# Side-chain recognition between a minibinder and a bacterial DUF86 protein

The target was a bacterial DUF86 domain-containing protein.

Target sequence: MTDDVVLNKKESVERCVRQIRNYWSLPSEVPFERDHLRQDAIALNLQRAAEQCIDLANHAVRVRRLGIPKDSREGFFLLAREGLIPSRLASLMAGMVGFRNVLVHQYQELDLAVLTEVVEHRLEDLLEFTDWILRLEDRKEKEEETP

Starting minibinder: MTKEQIEELKELIKETQRVQANLKKNKSFSEEDAKEFKELVDEFAELTGLKEFFEGLSYTTDVEVASNSIDYFLNFASNVLKYAEKKLQ

Folding the sequences together gives this model.
């Protein structure tokens, strides 16, 4: 059976992605660049989703005894090195670590370009990663059930 | 951003695209190539103020990891450039 903690964190990422998409698609009289409430809501949900993904990666590394990650990015690379997630996905997820520091109240124009790229093109990477972690957890449970 | 800064971003992207093309053609990535890639990313990050965002990149000679890191950088850098050009108009 899948660990409830892994399922809860995966569902949290999915909820964050849905909220981001809802906020992104809301009709608004102001351009996104001046819609600070929407910017903040999206950024907070992305930060939350990224944190959950870091936790999921570190959980999978710990359970499989792949080493001790030295920072929030290394868990993704440890999983990829063992062939447990695609190398391209590990690189994308490690890059998202830097994104989690996007502040919600004083965006520079270039910070919004990064935010826009993530919202438009990278949300599926977060979801794909959580699917990989769930598959890893399911395989681990089956191994323990059938000695 | 000024017009001159935008032209600098374009040159950094163009140079990085050449590094990527050479990697894809040669199927190899030397220590010298990794150092050049890091220098290009560092210059781009300093000019744009996006250093923390690019801290996730790897500067290794492993061809697959290097290729992924260059793709990551170029995708975001290209969108940063497009955004900067749009605001200049």
């Amino acid at each position: 059976m899948t660990d409830d903690v892994v399922l809860n964190k995966k569902e949290s990422v999915e909820r964050c992605v849905r909220q981001i998409r809802n906020y992104w698609s809301l009709p608004s009289e102001v351009p996104f660049e001046r819609d600070h409430l929407r910017q903040d809501a999206i950024a907070l949900n992305l930060q939350r989703a990224a944190e959950q993904c870091i936790d999921l990666a570190n959980h999978a590394v710990r359970v499989r005894r792949l080493g001790i990650p030295k920072d929030s990015r290394e868990g993704f690379f440890l999983l990829a090195r063992e062939g447990l997630i695609p190398s391209r996905l590990a690189s994308l997820m490690a890059g998202m670590v830097g994104f989690r520091n996007v502040l919600v109240h004083q965006y520079q124009e270039l910070d919004l370009a990064v935010l826009t790229e993530v919202v438009e093109h990278r949300l599926e990477d977060l979801l794909e990663f959580t699917d990989w972690i769930l598959r890893l957890e399911d395989r681990k449970e089956k191994e323990e059930e059938t000695p | 951003m000024t017009k001159e800064q935008i032209e600098e971003l374009k040159e950094l992207i163009k140079e990085t695209q050449r590094v990527q093309a050479n990697l894809k053609k040669n199927k190899s990535f030397s220590e010298e190539d990794a150092k050049e890639f890091k220098e290009l990313v560092d210059e781009f990050a300093e000019l744009t103020g996006l250093k923390e965002f690019f801290e996730g990149l790897s500067y290794t000679t492993d061809v697959e990891v290097a290729s992924n890191s260059i793709d990551y950088f170029l995708n975001f850098a290209s969108n940063v450039l497009k955004y900067a050009e749009k605001k200049l108009q």

Every structure and binding outcome described here was computed, and none was measured.

## Variant 1

N68→D, Y72→I and N75→Y altered binder helix 4. The starting design had no reliable placement on the target, so the original contacts were unknown. With these substitutions, the predicted verdict for binding was impairment. The variant also lacked a reliable placement, leaving the decline unexplained.

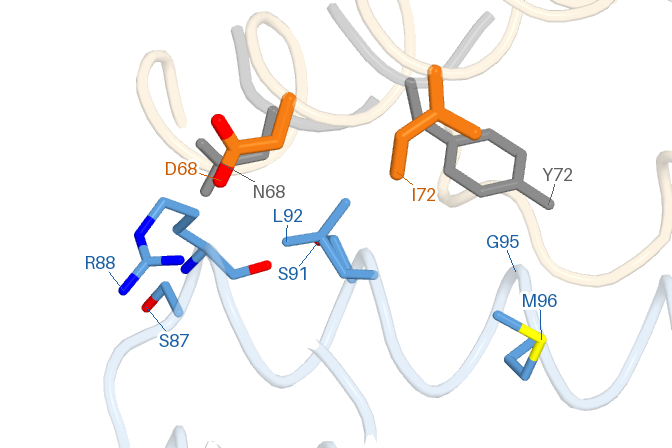
Y72→I and N68→D with target S87, R88, S91 and L92, showing old side chains in gray, new ones in orange and target residues in blue. In every panel, a dashed line is a polar contact in that particular model; some don't hold up in repeat predictions, and the text doesn't count them.

## Variant 2

M1→L changed the binder's N-terminus, and F76→G and Y83→F changed helix 4, again at positions without known contacts. This binder was a weaker predicted hit than the starting design. No dependable complex emerged; glycine may have destabilized the helix, but its effect was not isolated.

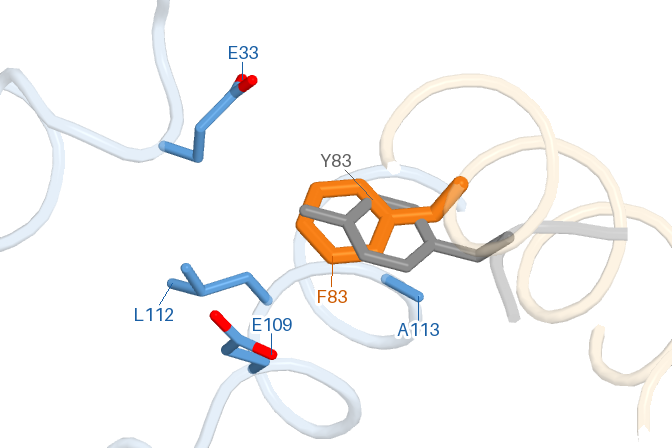
Y83→F with target E33, E109, L112 and A113.

## Variant 3

The starting design received F44→Y in helix 2, S58→P in a loop and Y72→F in helix 4. Under these substitutions, predicted affinity went up, and the variant became the incumbent.

A defined interface appeared. Binder F72 lay against target L92 and R122, binder P58 grazed target S91, and binder Y44 made no persistent contact. Losing the hydroxyl at position 72 may have suited leucine and the aliphatic stem of arginine, while proline may have stiffened the loop. No substitution could be credited alone.

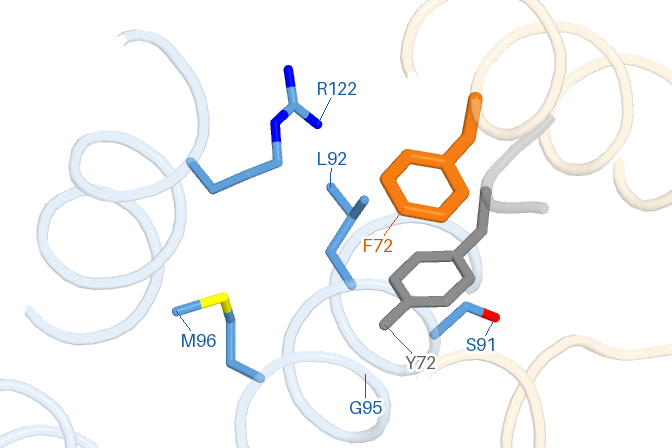
Y72→F with target S91, L92, G95, M96 and R122.

## Variant 4

M1→Y, E55→D and F76→K replaced three contacting residues. Binder M1 had touched target D111 and hydrogen-bonded to it through the backbone, helix 3's E55 had formed a salt bridge with target R73, and binder F76 had rested against target E117. The computed verdict was severe impairment. The binder lost its defined placement, possibly because aspartate shortened the salt bridge's reach or lysine removed aromatic packing.

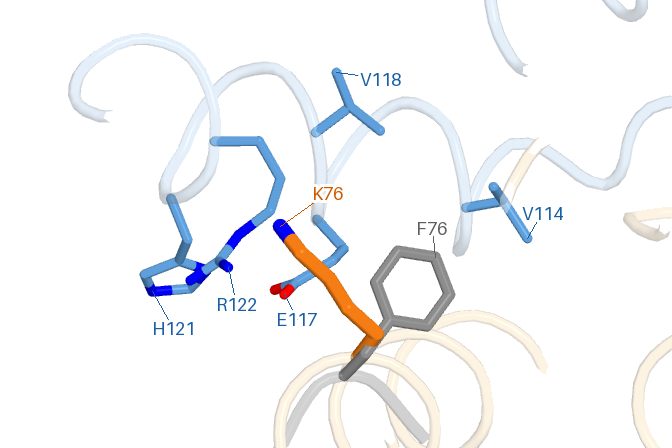
F76→K laid onto the earlier design's pose, with target V114, E117, V118, H121 and R122.

## Variant 5

F72→W enlarged the binder ring that lay against target L92 and R122. The result was a weaker predicted hit than the incumbent. Its position on the target became uncertain, suggesting that the site accommodated a phenyl ring more readily than a bulky indole.

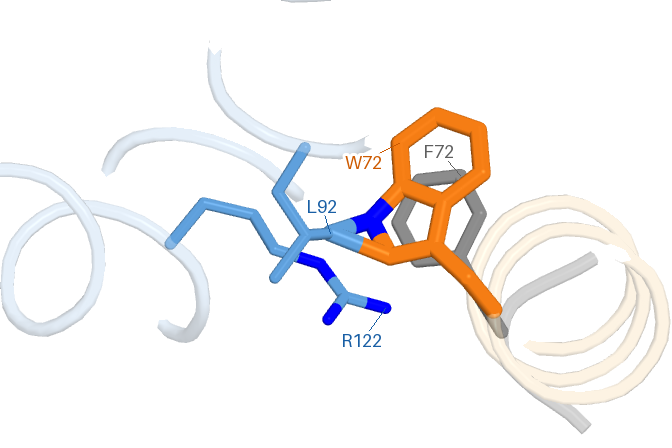
F72→W with target L92 and R122.

## Variant 6

E8→K reversed a charge in binder helix 1, at a position without lasting target contact. Predicted affinity rose sharply, and this variant became the incumbent. The lysine made no lasting contact either, so direct interactions did not explain the gain. Altered electrostatics, within the binder or at long range, were one possibility.

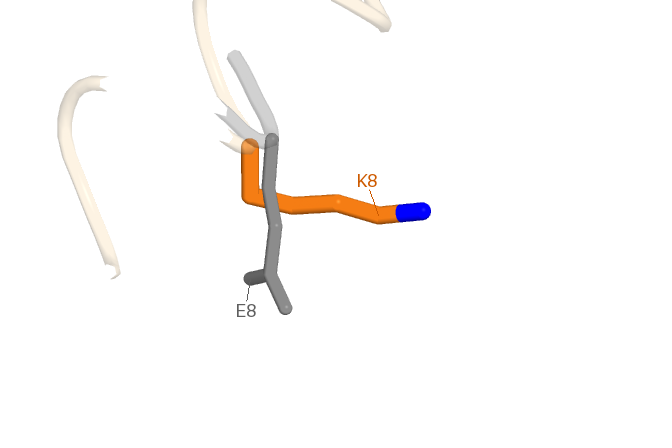
E8→K, with no target residue close enough to be drawn.

## Variant 7

F53→V, T61→S and N79→D came together. In helix 3, binder F53 had covered target G95 and F99; in helix 4, N79 had hydrogen-bonded to target E117. The binder's loop residue T61 had no steady partner. The predicted verdict was severe impairment, with no reliable complex. Valine may have been too short, and aspartate may have repelled target E117.

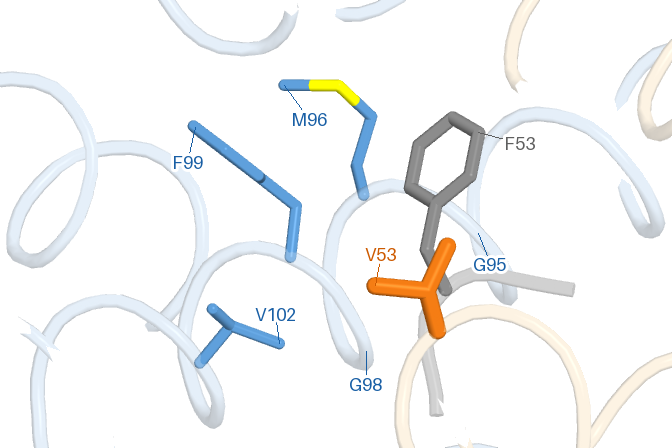
F53→V with target G95, M96, G98, F99 and V102.

## Variant 8

Y83→I replaced a helix 4 tyrosine that had packed against target A113, T116 and E117 and hydrogen-bonded to target E120 and H121. This binder was a weaker predicted hit than the incumbent. Isoleucine kept the packing partners but, lacking a hydroxyl, lost the hydrogen bonds, which probably accounted for the decline.

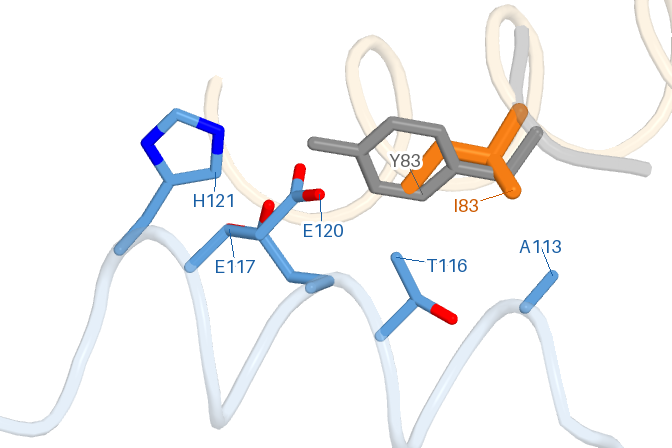
Y83→I with target A113, T116, E117, E120 and H121.

## Variant 9

E11→K, F53→V and E55→S changed, respectively, a helix 1 residue without steady contact, the ring against target G95 and F99, and the salt-bridge partner of target R73. Modelled affinity fell steeply, and the binder no longer had a settled position. The recurrence of F53→V cast suspicion on valine, although losing the salt bridge could also have contributed.

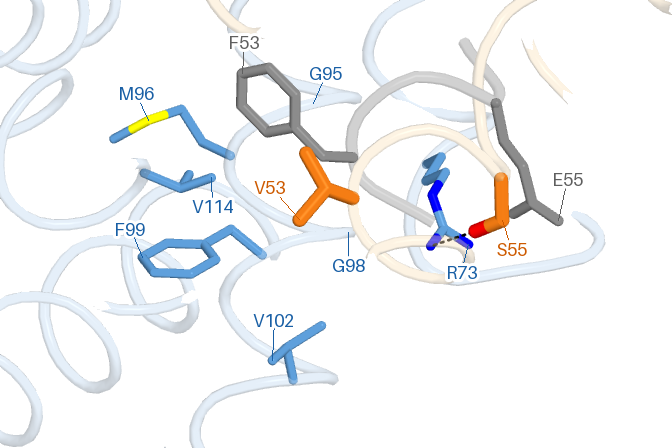
F53→V and E55→S with target R73, G95, G98, F99 and V102.

## Variant 10

M1→V, E52→M and G56→E were combined. Binder M1 had engaged target D111, and binder E52 had made a backbone hydrogen bond to target R73 while touching target G98 and N101. Binder G56 had skimmed target F77, S91 and A94. The computed verdict was severe impairment. No trustworthy complex remained; among several possible causes, glutamate may have crowded a space that suited glycine.

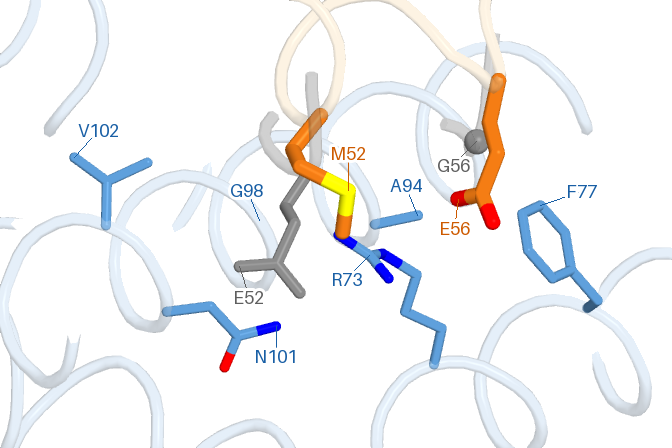
E52→M and G56→E with target R73, F77, A94, G98 and N101.

## Variant 11

F53→M and S78→T accompanied a return of Y83→I. Binder F53 had contacted target G95 and F99, binder S78 had no steady partner, and binder Y83 had supplied packing and the hydrogen bonds to target E120 and H121. This binder was a far stronger predicted hit and replaced the incumbent.

Binder M53 lay against target G98 and F99, binder I83 met target A113, T116 and E117, and binder T78 remained unengaged. Elsewhere, binder E52 reached target H105, binder F72 reached target G95, and binder N68 hydrogen-bonded to target S87, while binder V80 left target A113. Because Y83→I alone had been unfavorable, the gain probably came from the other substitutions or their combination with it. Flexible methionine may have let the interface settle differently.

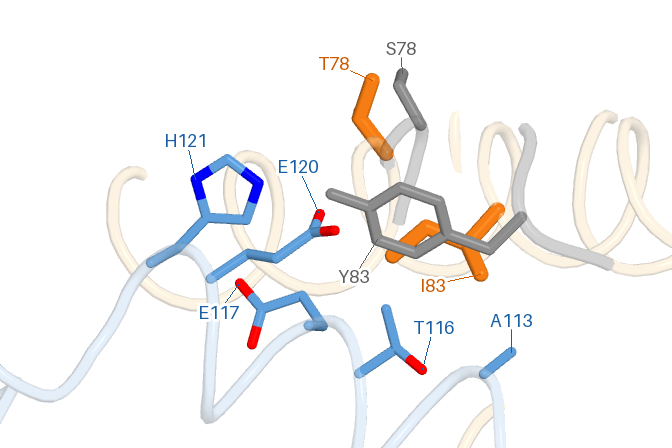
Y83→I and S78→T with target A113, T116, E117, E120 and H121.

## Variant 12

N68→D, S69→N and K87→V all lay in helix 4. Binder N68 had hydrogen-bonded to target S87 and touched target R88. Binder S69 had grazed target S91, and binder K87 had brushed target E33, L112, A113 and T116. Predicted affinity went down.

Binder D68 kept the bond to target S87 and added one to the backbone of target R88, binder N69 bonded to target S91, and binder V87 had no lasting contact. Packing also shifted, with binder F76 exchanging target V114 for V118. The added hydrogen bonds may not have repaid the cost of desolvating polar groups.

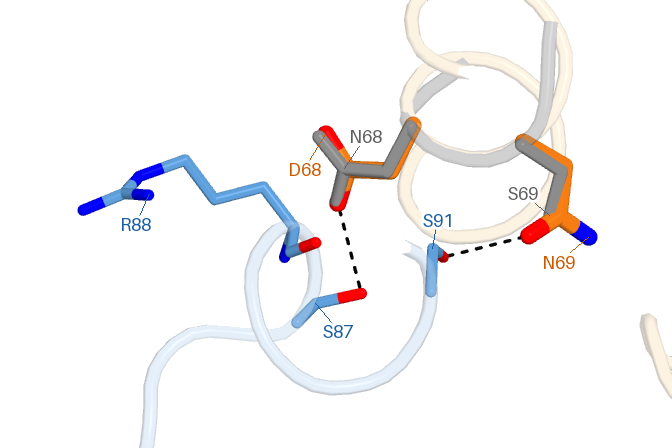
N68→D and S69→N with target S87, R88 and S91.

## Variant 13

E55→L, P58→I and F76→I introduced branched aliphatic side chains. In the incumbent, E55 only grazed target R73, P58 rested on target F77, and F76 covered target V114 and E117. The predicted verdict was severe impairment. The binding arrangement became uncertain, perhaps through loss of the aromatic surface or of proline's restraint on the loop.

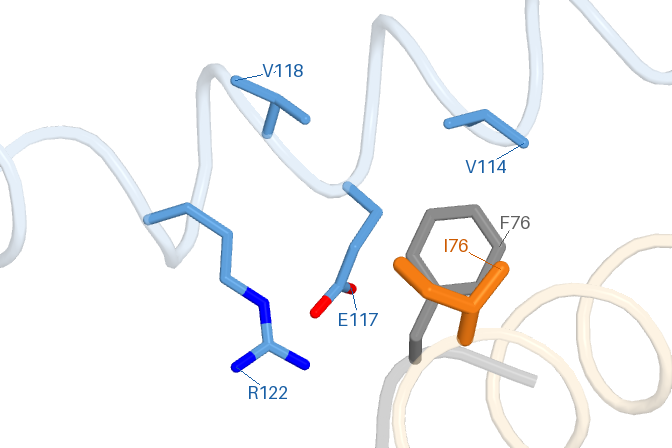
F76→I with target V114, E117, V118 and R122.

## Variant 14

K27→G, M53→V and E64→I changed, respectively, a loop residue without steady contact, the methionine against target G98 and F99, and a helix 4 glutamate against target S87. This binder was a far weaker predicted hit and could not be placed reliably. Valine at position 53 again accompanied a large loss, though again without being isolated.

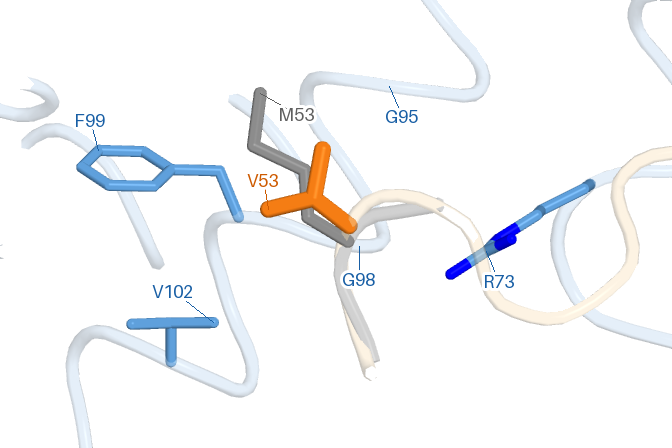
M53→V with target R73, G95, G98, F99 and V102.

## Variant 15

M1→R replaced the terminal residue that had held target D111 through packing and a backbone hydrogen bond. Computed affinity dropped sharply. Despite its complementary charge, arginine made no persistent target contact, and binder N75 lost its hydrogen bond to target R122. Methionine's packing may have positioned the terminal backbone for bonding.

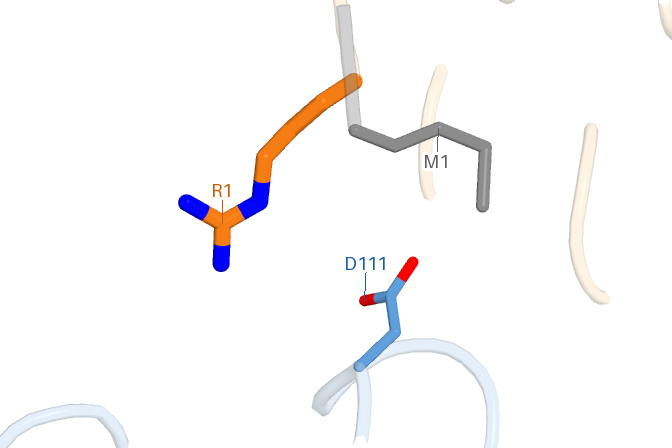
M1→R with target D111.

## Variant 16

M53→L introduced a branch into the side chain lying against target G98 and F99. The predicted verdict was severe impairment. Leucine contacted target F99, V102 and V114 but left target G98, and new contacts arose elsewhere with target Q106, L110 and V118. Phenylalanine and methionine had each reached a target glycine, where the helix surface lies exposed. Leucine, and presumably valine, may have lacked the reach or shape to do so.

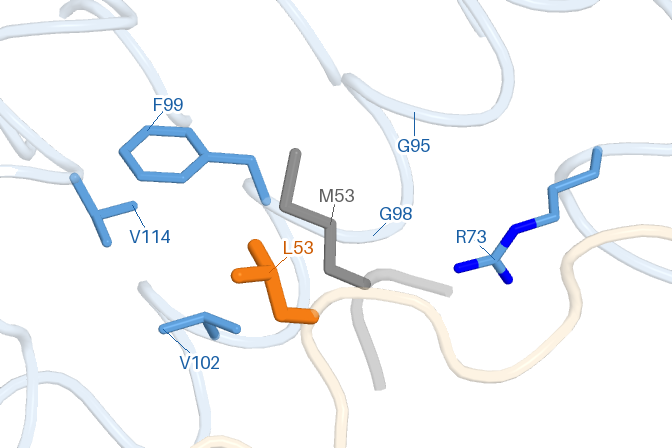
M53→L with target G95, G98, F99, V102 and V114.

## Variant 17

I83→L moved the branch point of the side chain touching target A113, T116 and E117. This binder was a far weaker predicted hit than the incumbent. Leucine lost target E117 and binder M53 lost target G98, although binder G49 gained a backbone hydrogen bond to target Q106. Both tyrosine and isoleucine had reached target E117, suggesting that this contact helped seat the binder.

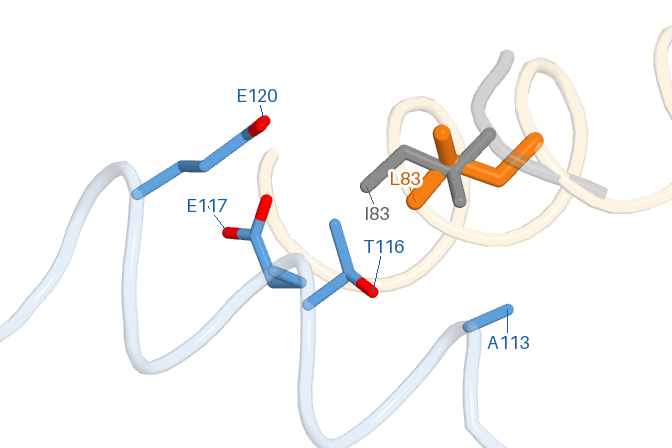
I83→L with target A113, T116, E117 and E120.

## Variant 18

N68→P, V80→L and A84→L altered helix 4. Binder N68 had engaged target S87 and R88, binder V80 had met target V114 and E117, and binder A84 had brushed target A113. Modelled affinity fell steeply. Proline kept both neighbors but lost the hydrogen bond to target S87. Both leucines touched target A113, and binder L80 left target E117. Helix distortion by proline or crowding by the leucines could have been responsible.

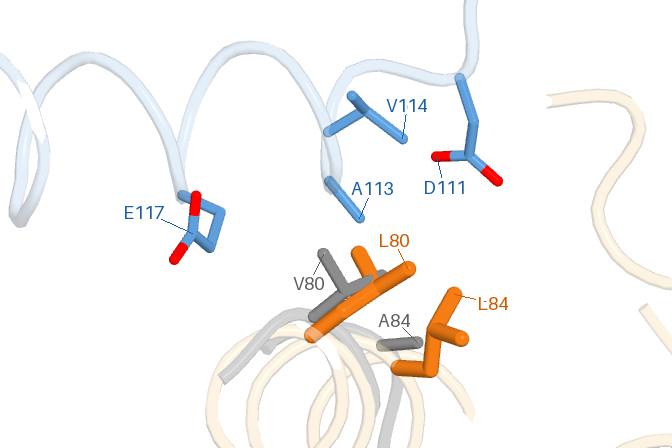
V80→L and A84→L with target D111, A113, V114 and E117.

## Variant 19

P58→K replaced the loop proline resting on target F77. With this substitution, the predicted verdict was impairment. Lysine touched the same residue, so the contacts did not explain the loss; a more flexible loop was a plausible cause.

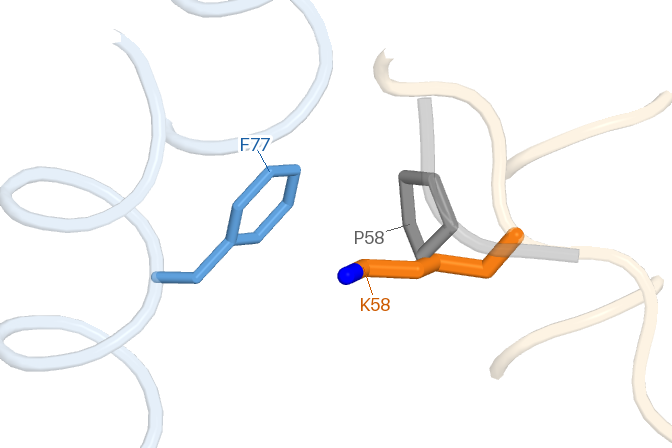
P58→K with target F77.

## The resulting design and the target's preferences

Variant 11 was the best design overall, with far better predicted binding than the start. It carried E8→K, F44→Y, F53→M, S58→P, Y72→F, S78→T and Y83→I.

Final sequence: MTKEQIEKLKELIKETQRVQANLKKNKSFSEEDAKEFKELVDEYAELTGLKEMFEGLPYTTDVEVASNSIDFFLNFATNVLKIAEKKLQ

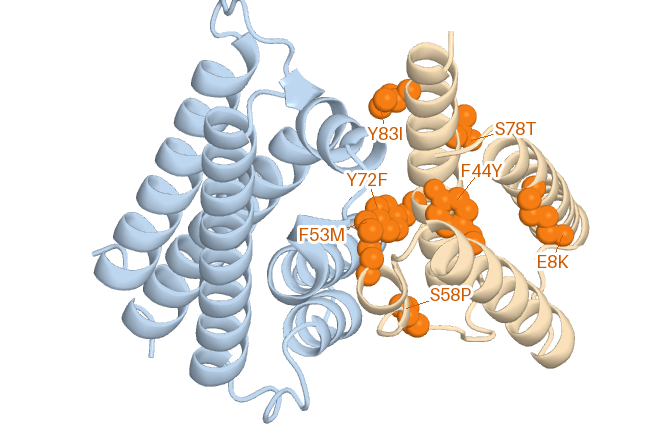
The final complex, with the target in pale blue, the binder in pale orange and side chains that differ from the start as orange spheres.

The predictions favored closely fitted nonpolar side chains along binder helix 4: F72 against target L92, G95 and R122; F76 and V80 against target V114 and E117; and I83 against target A113, T116 and E117. Tyrosine also suited position 83 and outperformed isoleucine in their only direct comparison. The binder's neutral amides N68, N75 and N79 supplied hydrogen bonds to target S87, R122 and E117, respectively.

Outside that helix, the favored binder placed methionine at position 1 beside target D111, flexible methionine at 53 over target G98 and F99, and proline at 58 against target F77. Binder L50 covered target V102 and V114, and binder E52 engaged target R73, N101 and H105. Lysine was preferred to glutamate at binder position 8 despite making no steady contact.

The predictions disfavored the single substitutions M1→R, M53→L, P58→K, F72→W and I83→L, as well as every combination containing valine at position 53. Side-chain shape appeared to matter more than hydrophobicity alone, and neither extra contacts nor a complementary charge guaranteed better predicted binding.